Nanobody mutations at the surface of RsfS

The surface covered by this nanobody is made of strands, helices and loops, with aromatic and aliphatic side chains lying among polar and charged ones. It belongs to the ribosomal silencing factor RsfS from an unclassified member of Candidatus Margulisiibacteriota. All structures and binding changes described here are computed predictions, not experimental observations.

Target sequence: MLKTEELIEIITNEAEALKANEIEVYDVSKQSNIVDYFIICSGTSNVHVESIANRISDKLREVHEKVSLDGTKSSKWIVIDVGPVMVHVMGVEERSKYNLEQIWKNSSIIYH

Starting nanobody: EVQLVESGGGLVQAGGSLRLSCVASGILFGVGYMAWYRQPPGNERDWVATILYGVTDYADSVKGRFTVSRDNAKNTLYLQMNSLEPEDTATYYCWDLGNEIWGQGTLVTVSS

Predicted starting complex, target first:
């Protein structure tokens, strides 16, 4: 199993490779008993969101990490569960619509 | 099919407390975003509180008085409401973003 810092680096690198928008990493370990980090990024279309999520999950499986995916019915928000790290790949409109910045503002932002 | 059923509403005097429950039937797959909303009589539905994998956020009007929590083993979302005020009178709704479903609501009436 990779260290959490290595997981974050792989995930952010793959998201950047597919030109995901506004890639942010939040340390939520003080607010959550379930996960330590949220990684949030956006795609400009459902196809782009799916491409980003699939690229990340495929890369993680190549390095032998156990990965689970789930999402909304519309596939405009996909979640990738990688143990201590949870990745949220969202449509730009969905990210804005649900005002998730208020959830994130109570956690430490880690710049990459 | 997933359904959400709220309970715990009722009549309470100002300064009192109530605990609302939202029980989910079926499997709650999805992004894990659940929230409480309320609709005061004759008004629009307003956001109250959100929980996402243990991370919580609250509307300014309820901060410090309301607590959202989730028991995954019981498929239940809770809202603990303390120091209730007449302005808290509303029908309270549970929302699950992953399935894009609302509960039927539970009425809370706070008398002065």
């Amino acid at each position: 199993m990779l260290k959490t810092e290595e997981l974050i680096e792989i995930i952010t690198n793959e998201a950047e490779a597919l030109k995901a928008n506004e890639i942010e990493v939040y340390d939520v370990s003080k607010q959550s008993n379930i996960v330590d980090y949220f990684i949030i990024c956006s795609g400009t279309s459902n196809v782009h969101v799916e491409s980003i999520a699939n690229r990340i999950s495929d890369k993680l499986r190549e390095v032998h990490e156990k990965v689970s995916l789930d999402g909304t019915k519309s596939s405009k928000w996909i979640v990738i569960d990688v143990g201590p790290v949870m990745v949220h790949v969202m449509g730009v409109e969905e990210r804005s619509k649900y005002n998730l910045e208020q959830i994130w503002k109570n956690s430490s932002i880690i710049y990459h | 099919e997933v359904q959400l059923v709220e309970s715990g509403g009722g009549l309470v005097q100002a300064g009192g407390s109530l605990r609302l429950s939202c029980v989910a039937s079926g499997i709650l797959f999805g992004v894990g975003y659940m929230a409480w909303y309320r609709q005061p009589p004759g008004n629009e539905r307003d956001w109250v509180a959100t929980i996402l994998y243990g991370v919580t956020d609250y509307a300014d009007s309820v901060k410090g008085r309301f607590t959202v929590s989730r028991d995954n083993a019981k498929n239940t979302l809770y809202l603990q409401m303390n120091s209730l005020e007449p302005e808290d009178t509303a029908t309270y709704y549970c929302w699950d973003l992953g399935n894009e479903i609302w509960g039927q609501g539970t009425l809370v009436t706070v008398s002065s």

Residues are numbered sequentially along each chain, not by an antibody scheme. Mutations are always in the binder. Each design is made from, and compared with, the best one so far, called the reference. At first this is the starting nanobody.

Design 1. Is predicted binding increased, decreased or unchanged by serine in place of Phe29 (CDR1) and alanine in place of Thr56 (CDR2)? Result: Increased. Position 29 only grazes target Asp70 before and after, and Ala56 comes just within reach of target Ile103. More happens elsewhere: binder Tyr53 gains packing against target Val35 and Trp104 and a hydrogen bond to target His88, while binder Leu52 and Val55 give up some contacts. The smaller side chains may let the loops settle differently, though neither can be credited alone. This design becomes the reference.

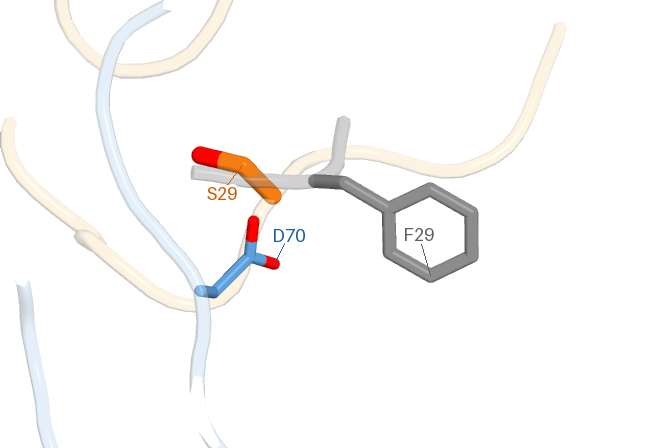
Serine in place of Phe29 near target Asp70, with the old side chain gray, the new one orange and target residues blue. Throughout, dashed lines are the polar contacts of just the one model drawn; a bond that most other predictions lack is treated as absent in the text.

Design 2. Do aspartate in place of Ile51 and arginine in place of Tyr53, both in CDR2, favour or disfavour predicted binding? Result: They disfavour it. Arg53 forms a salt bridge with target Asp81, but loses the tyrosine's packing on target Val35, Phe38 and Trp104 and its hydrogen bond to His88. Asp51 makes no lasting contact. The new charge pair seems a poor trade for the ring, although Asp51 may share the blame.

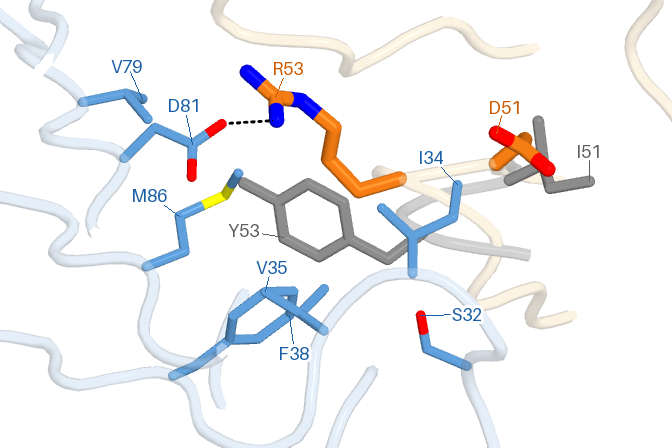
Arginine in place of Tyr53 and aspartate in place of Ile51, with target Val35, Phe38, Asp81 and Met86.

Design 3. What do tryptophan in place of Leu52 (CDR2) and lysine in place of Gly98 (CDR3) do to the modelled interaction? Result: They loosen it. In the reference, Leu52 nestles against target Leu100, Ile103 and Trp104, and Gly98 skims the target's Gly71 to Lys73. Both replacements are much larger, so crowding is plausible, but the new complex cannot be modelled reliably enough to tell.

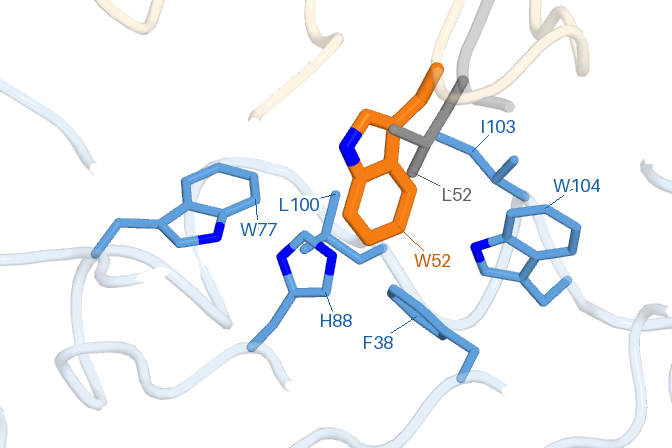
Tryptophan in place of Leu52, with target Leu100, Ile103 and Trp104.

Design 4. Would isoleucine in place of Tyr33 (CDR1), with methionine in place of Tyr53 and isoleucine in place of Val55 (CDR2), be a predicted gain or loss for binding? Result: A large loss. The design gives up the ring resting on target Leu100 and the ring that hydrogen-bonds to target His88, and adds bulk beside target Gln31 and Ser32. No dependable binding arrangement emerges, so the cause remains uncertain.

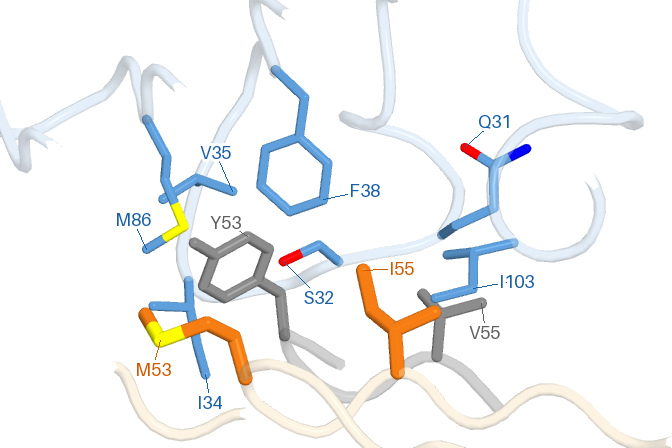
Methionine in place of Tyr53 and isoleucine in place of Val55, with target Gln31, Ser32, Phe38 and Met86.

Design 5. Would alanine in place of Leu97, in CDR3, be expected to make binding worse or better? Result: Much better. Alanine packs against target Trp77 and Tyr98, just as leucine does. Binder Trp95 gains a hydrogen bond to target Tyr98, and binder Glu100 gains one to target Ser74, though it also nears the like charge of target Glu94. A methyl group probably suffices against these rings and lets CDR3 fit more closely. This is the new reference.

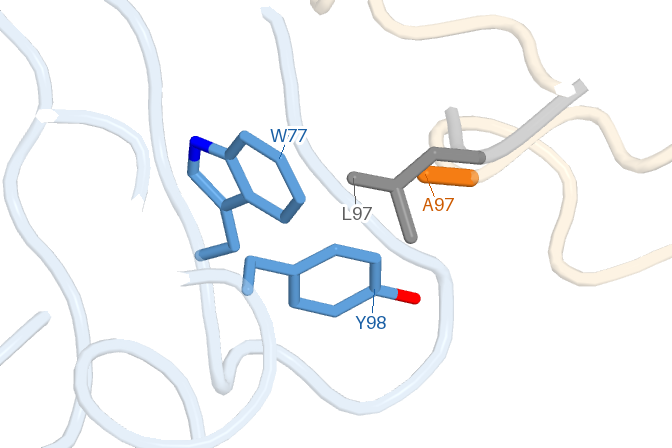
Alanine in place of Leu97, with target Trp77 and Tyr98.

Design 6. If the reference acquires isoleucine in place of Val31, in CDR1, which way does predicted binding move? Result: Probably nowhere; it stays about flat. Both branched, nonpolar side chains lie against target Gly71, Trp77 and Val79, so the extra carbon seems tolerated without adding much. Binder Glu100 loses its hydrogen bond to target Ser74. The reference is unchanged.

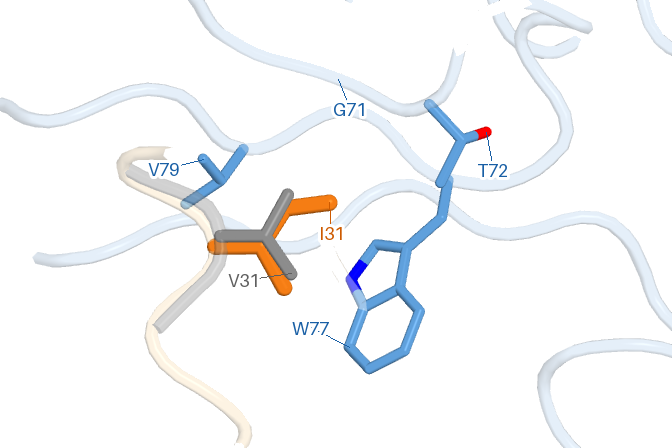
Isoleucine in place of Val31, with target Gly71, Trp77 and Val79.

Design 7. Is predicted binding increased, decreased or unchanged by serine in place of Gly30, isoleucine in place of Val31 and glutamine in place of Met34, all in CDR1? Result: Increased. Ser30 keeps the backbone hydrogen bond to target Asp70, Ile31 has the same partners as valine, and position 34 stays out of steady contact. The contacts do not explain the gain. Since Ile31 alone is neutral, Ser30, Gln34 or the combination may help by shaping the loop. All three are carried forward in the new reference.

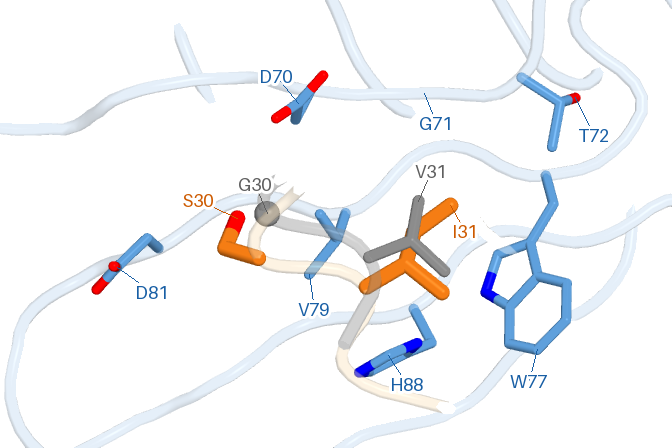
Isoleucine in place of Val31 and serine in place of Gly30, with target Asp70, Gly71, Trp77 and Val79.

Design 8. Do phenylalanine in place of Ser29 and glycine in place of Ser30, both starting residues of CDR1, favour or disfavour predicted binding? Result: They strongly disfavour it. Position 29 no longer rests on target Asp70, and the backbone hydrogen bond to that aspartate passes from binder position 30 to Ile31. A bulky ring next to a flexible glycine may reposition the loop.

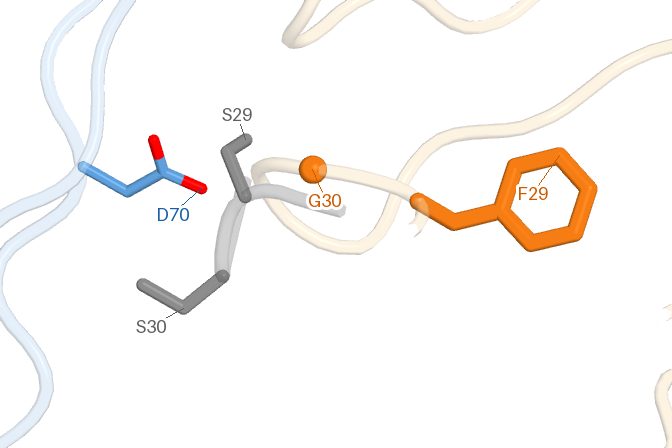
Glycine in place of Ser30 and phenylalanine in place of Ser29 near target Asp70, with the old binder laid onto the new pose.

Design 9. What do aspartate in place of Ile31, alanine in place of Tyr53 and asparagine in place of Gly98, one in each CDR, do to the modelled interaction? Result: They loosen it greatly. The binder shifts, and position 31 leaves target Gly71, Trp77 and Val79 to sit near the like charge of target Asp81. Ala53 retains only target Met86 and a backbone hydrogen bond to target Ser32, while Asn98 makes glancing contacts. Lost nonpolar packing and charge repulsion probably both count.

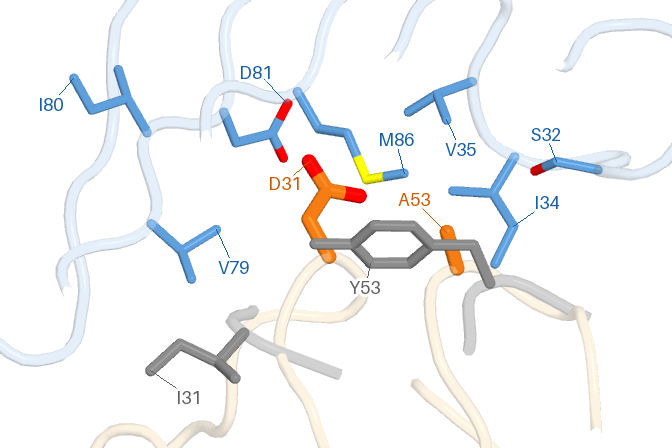
Alanine in place of Tyr53 and aspartate in place of Ile31, with target Ser32, Val79, Asp81 and Met86.

Design 10. Would asparagine in place of Ser29 (CDR1), with glutamine in place of Gly98 and aspartate in place of Glu100 (CDR3), be a predicted gain or loss for binding? Result: A large loss. Gln98 hydrogen-bonds to the backbone of target Trp77, but Asp100 falls away from target Thr72 and Asn29 only brushes target Asp70. Binder Ser30 loses its bond to Asp70, and binder Ile31 leaves target Gly71 and Trp77. The new hydrogen bond apparently cannot make up for the disturbance to CDR1.

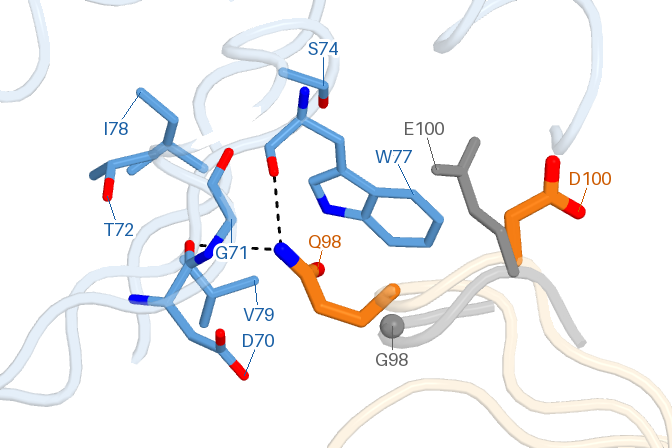
Glutamine in place of Gly98 and aspartate in place of Glu100, with target Asp70, Gly71, Thr72 and Trp77.

Design 11. Would histidine in place of Ile31 and phenylalanine in place of Tyr33, both in CDR1, be expected to make binding worse or better? Result: Worse. Phe33 keeps the tyrosine's contacts with target Trp77, Tyr98 and Leu100. His31 exchanges target Gly71 for Asp70 and hydrogen-bonds to the backbone of target Trp77. Farther off, binder Trp95 and Ala97 lose their bond and packing, respectively, with target Tyr98, and binder Asp57 loses a salt bridge to target Lys105. These losses may outweigh the new contacts, and either mutation could be responsible.

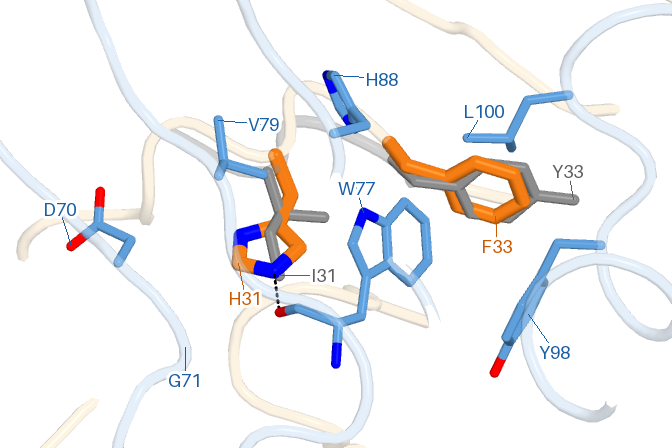
Histidine in place of Ile31 and phenylalanine in place of Tyr33, with target Asp70, Trp77, Val79, Tyr98 and Leu100.

Design 12. If the reference acquires aspartate in place of Ser30 (CDR1), with glutamine in place of Leu52 and methionine in place of Tyr53 (CDR2), which way does predicted binding move? Result: Sharply downward, most likely. Asp30 keeps the backbone hydrogen bond to target Asp70 but brings a like charge close to it. Gln52 swaps packing on target Ile103 and Trp104 for a hydrogen bond to Trp104. Met53 reaches only target Ile34 and Met86, without the tyrosine's hydrogen bonds. Any of these changes could be costly.

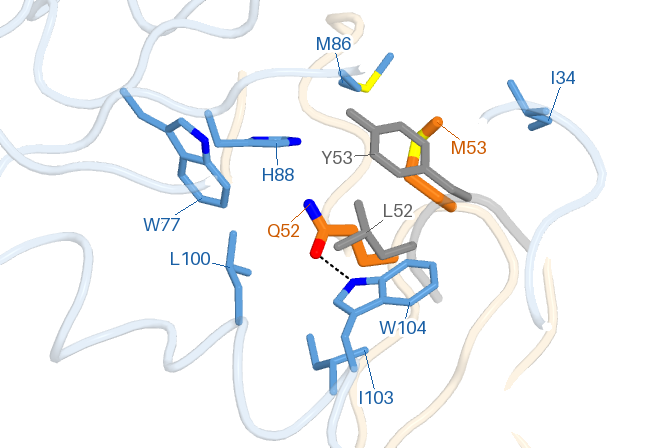
Methionine in place of Tyr53 and glutamine in place of Leu52, with target Ile34, Met86, Ile103 and Trp104.

Design 13. Is predicted binding increased, decreased or unchanged by tyrosine in place of Ser29, in CDR1? Result: Decreased. Both residues lie against target Asp70, so the contacts offer no explanation. Together with the phenylalanine in designs 1 and 8, this suggests that a large ring suits the position less well than serine.

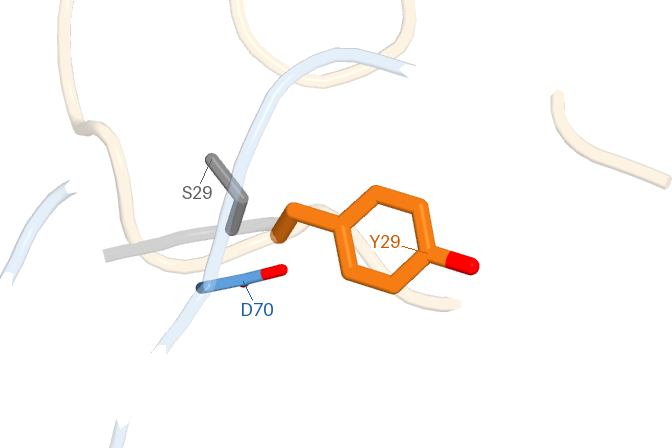
Tyrosine in place of Ser29, with target Asp70.

Design 14. Do glycine in place of Ala97 and tyrosine in place of Glu100, both in CDR3, favour or disfavour predicted binding? Result: They strongly disfavour it. Tyr100 turns a like-charge encounter with target Glu94 into packing and a hydrogen bond. Gly97, however, hardly reaches target Trp77 and loses target Tyr98, to which binder Trp95 no longer hydrogen-bonds. The missing methyl group is a likely cause, though it is not tested alone.

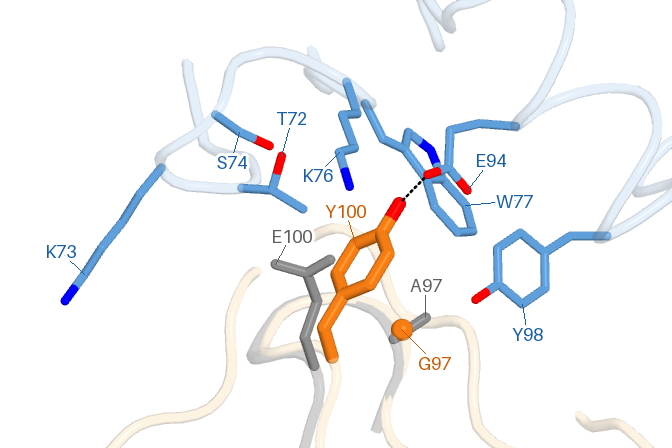
Tyrosine in place of Glu100 and glycine in place of Ala97, with target Trp77, Glu94 and Tyr98.

Design 15. What do isoleucine in place of Leu52 and glutamine in place of Tyr53, both in CDR2, do to the modelled interaction? Result: They loosen it greatly. Ile52 keeps target Ile103 but trades Trp104 for Leu100. Gln53 still meets target Ser32, Phe38 and Met86, but not Val35, His88 or Trp104. Binder Val55 also leaves target Trp104, which suggests that CDR2 sits less snugly against this aromatic patch.

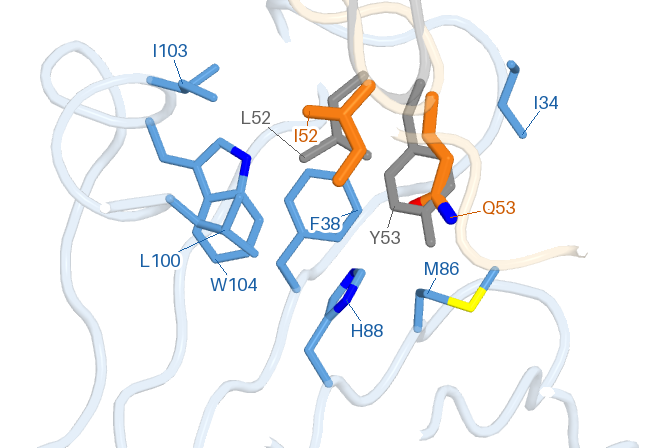
Glutamine in place of Tyr53 and isoleucine in place of Leu52, with target Phe38, Met86, His88, Ile103 and Trp104.

Design 16. Would lysine in place of Tyr33 (CDR1) and phenylalanine in place of Tyr53 (CDR2) be a predicted gain or loss for binding? Result: A large loss. Lysine puts a charge where a ring rests on target Trp77, Tyr98 and Leu100, and phenylalanine lacks the hydroxyl available to bond with target His88. Either could matter, but the modelled complex is too uncertain to show new contacts.

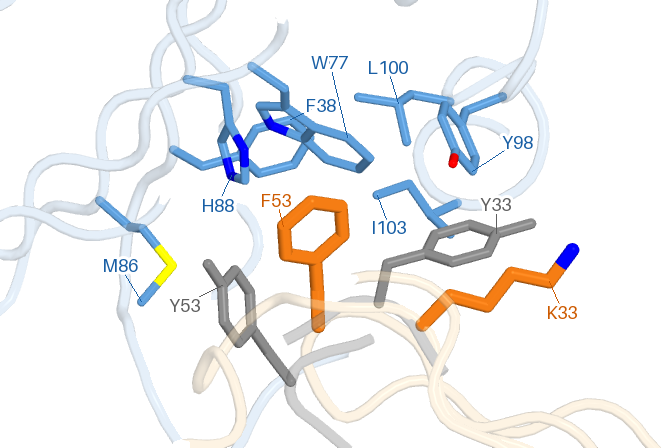
Phenylalanine in place of Tyr53 and lysine in place of Tyr33, with target Trp77, His88, Tyr98 and Leu100.

Design 17. Would aspartate in place of Ser30 (CDR1), with valine in place of Ala97 and glutamine in place of Gly98 (CDR3), be expected to make binding worse or better? Result: Much worse. Asp30 loses the backbone bond to target Asp70 and lies near target Asp81, another negative charge. Val97 still touches target Trp77 and Tyr98, and Gln98 hydrogen-bonds to target Asp70 and the Gly71 backbone. Repulsion in CDR1 and extra bulk in CDR3 are both plausible causes.

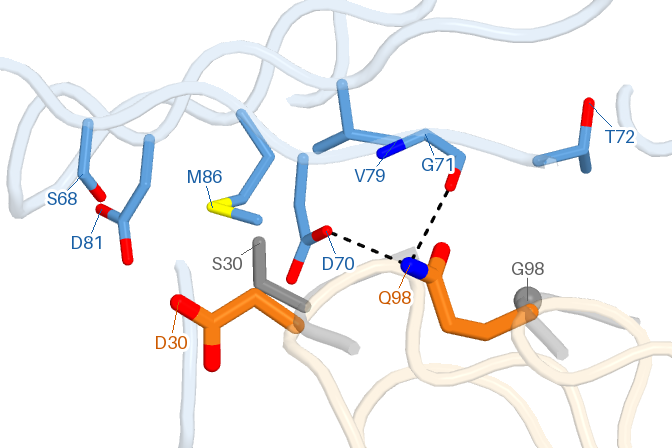
Aspartate in place of Ser30 and glutamine in place of Gly98, with target Asp70, Gly71 and Asp81.

Design 18. If the reference acquires methionine in place of Ala97, in CDR3, which way does predicted binding move? Result: Sharply downward, most likely. Methionine touches the same target rings, Trp77 and Tyr98, but binder Trp95 loses its hydrogen bond to Tyr98. That bond is also absent with leucine at 97, so a long side chain probably keeps CDR3 from seating well.

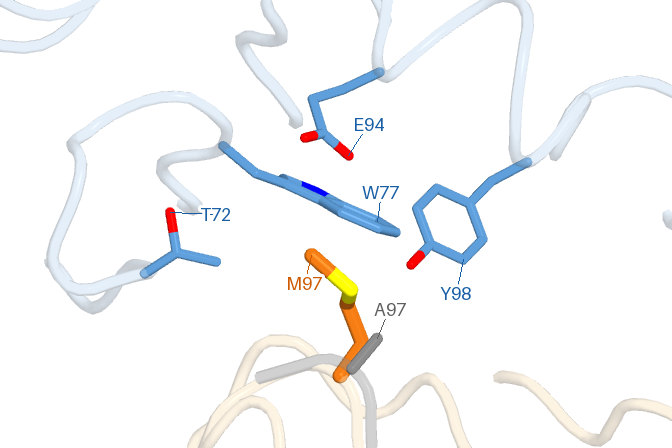
Methionine in place of Ala97, with target Trp77 and Tyr98.

Design 19. Is predicted binding increased, decreased or unchanged by asparagine in place of Ile31, in CDR1? Result: Greatly decreased. Asparagine stays on target Trp77 and Val79 but loses Gly71, and binder Glu100 leaves target Thr72. The amide gains no hydrogen bond, so it probably pays for shedding water against a nonpolar surface and gets little back.

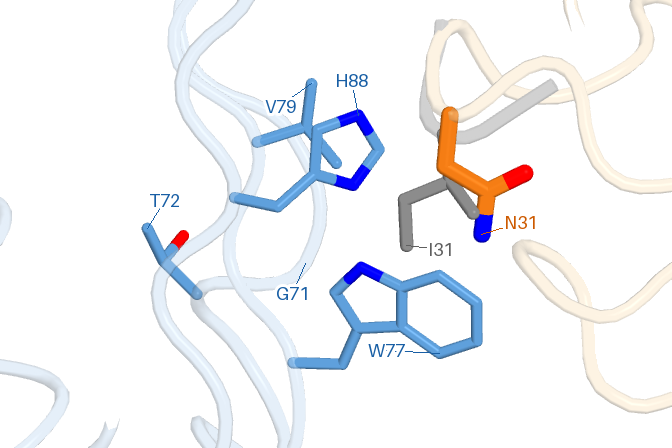
Asparagine in place of Ile31, with target Gly71, Trp77 and Val79.

The best overall is design 7, which has a confidently modelled interface and is predicted to bind far better than the starting nanobody. It carries Ser29, Ser30, Ile31, Gln34, Ala56 and Ala97.

Final nanobody: EVQLVESGGGLVQAGGSLRLSCVASGILSSIGYQAWYRQPPGNERDWVATILYGVADYADSVKGRFTVSRDNAKNTLYLQMNSLEPEDTATYYCWDAGNEIWGQGTLVTVSS

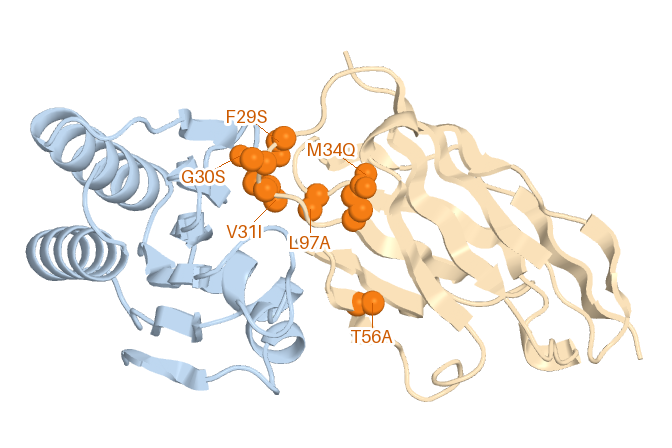
The whole final complex, with the target pale blue, the binder pale orange and side chains that differ from the start as orange spheres.

What does this target want from a binder? The predictions favour close, mostly nonpolar packing, with the clearest evidence coming from single mutations. Binder position 97 does best with alanine against target Trp77 and Tyr98, where leucine and methionine appear too large. Position 31 suits valine or isoleucine against target Trp77 and Val79, and serine is preferred to tyrosine at 29, beside target Asp70.

Evidence from combined mutations is less direct. It favours keeping binder Tyr53 among target Val35, Phe38, Met86, His88 and Trp104, binder Leu52 against target Ile103 and Trp104, and binder Tyr33 on target Trp77, Tyr98 and Leu100. It also favours serine at binder position 30 and glycine at 98. In the final model, binder Val55 adds packing, binder Asp57 pairs with target Lys105, and binder Trp95 hydrogen-bonds to target Tyr98.

The predictions argue against negative charge near target Asp70 and Asp81, extra bulk at binder positions 97 and 98, and trading nonpolar packing for a new hydrogen bond or salt bridge.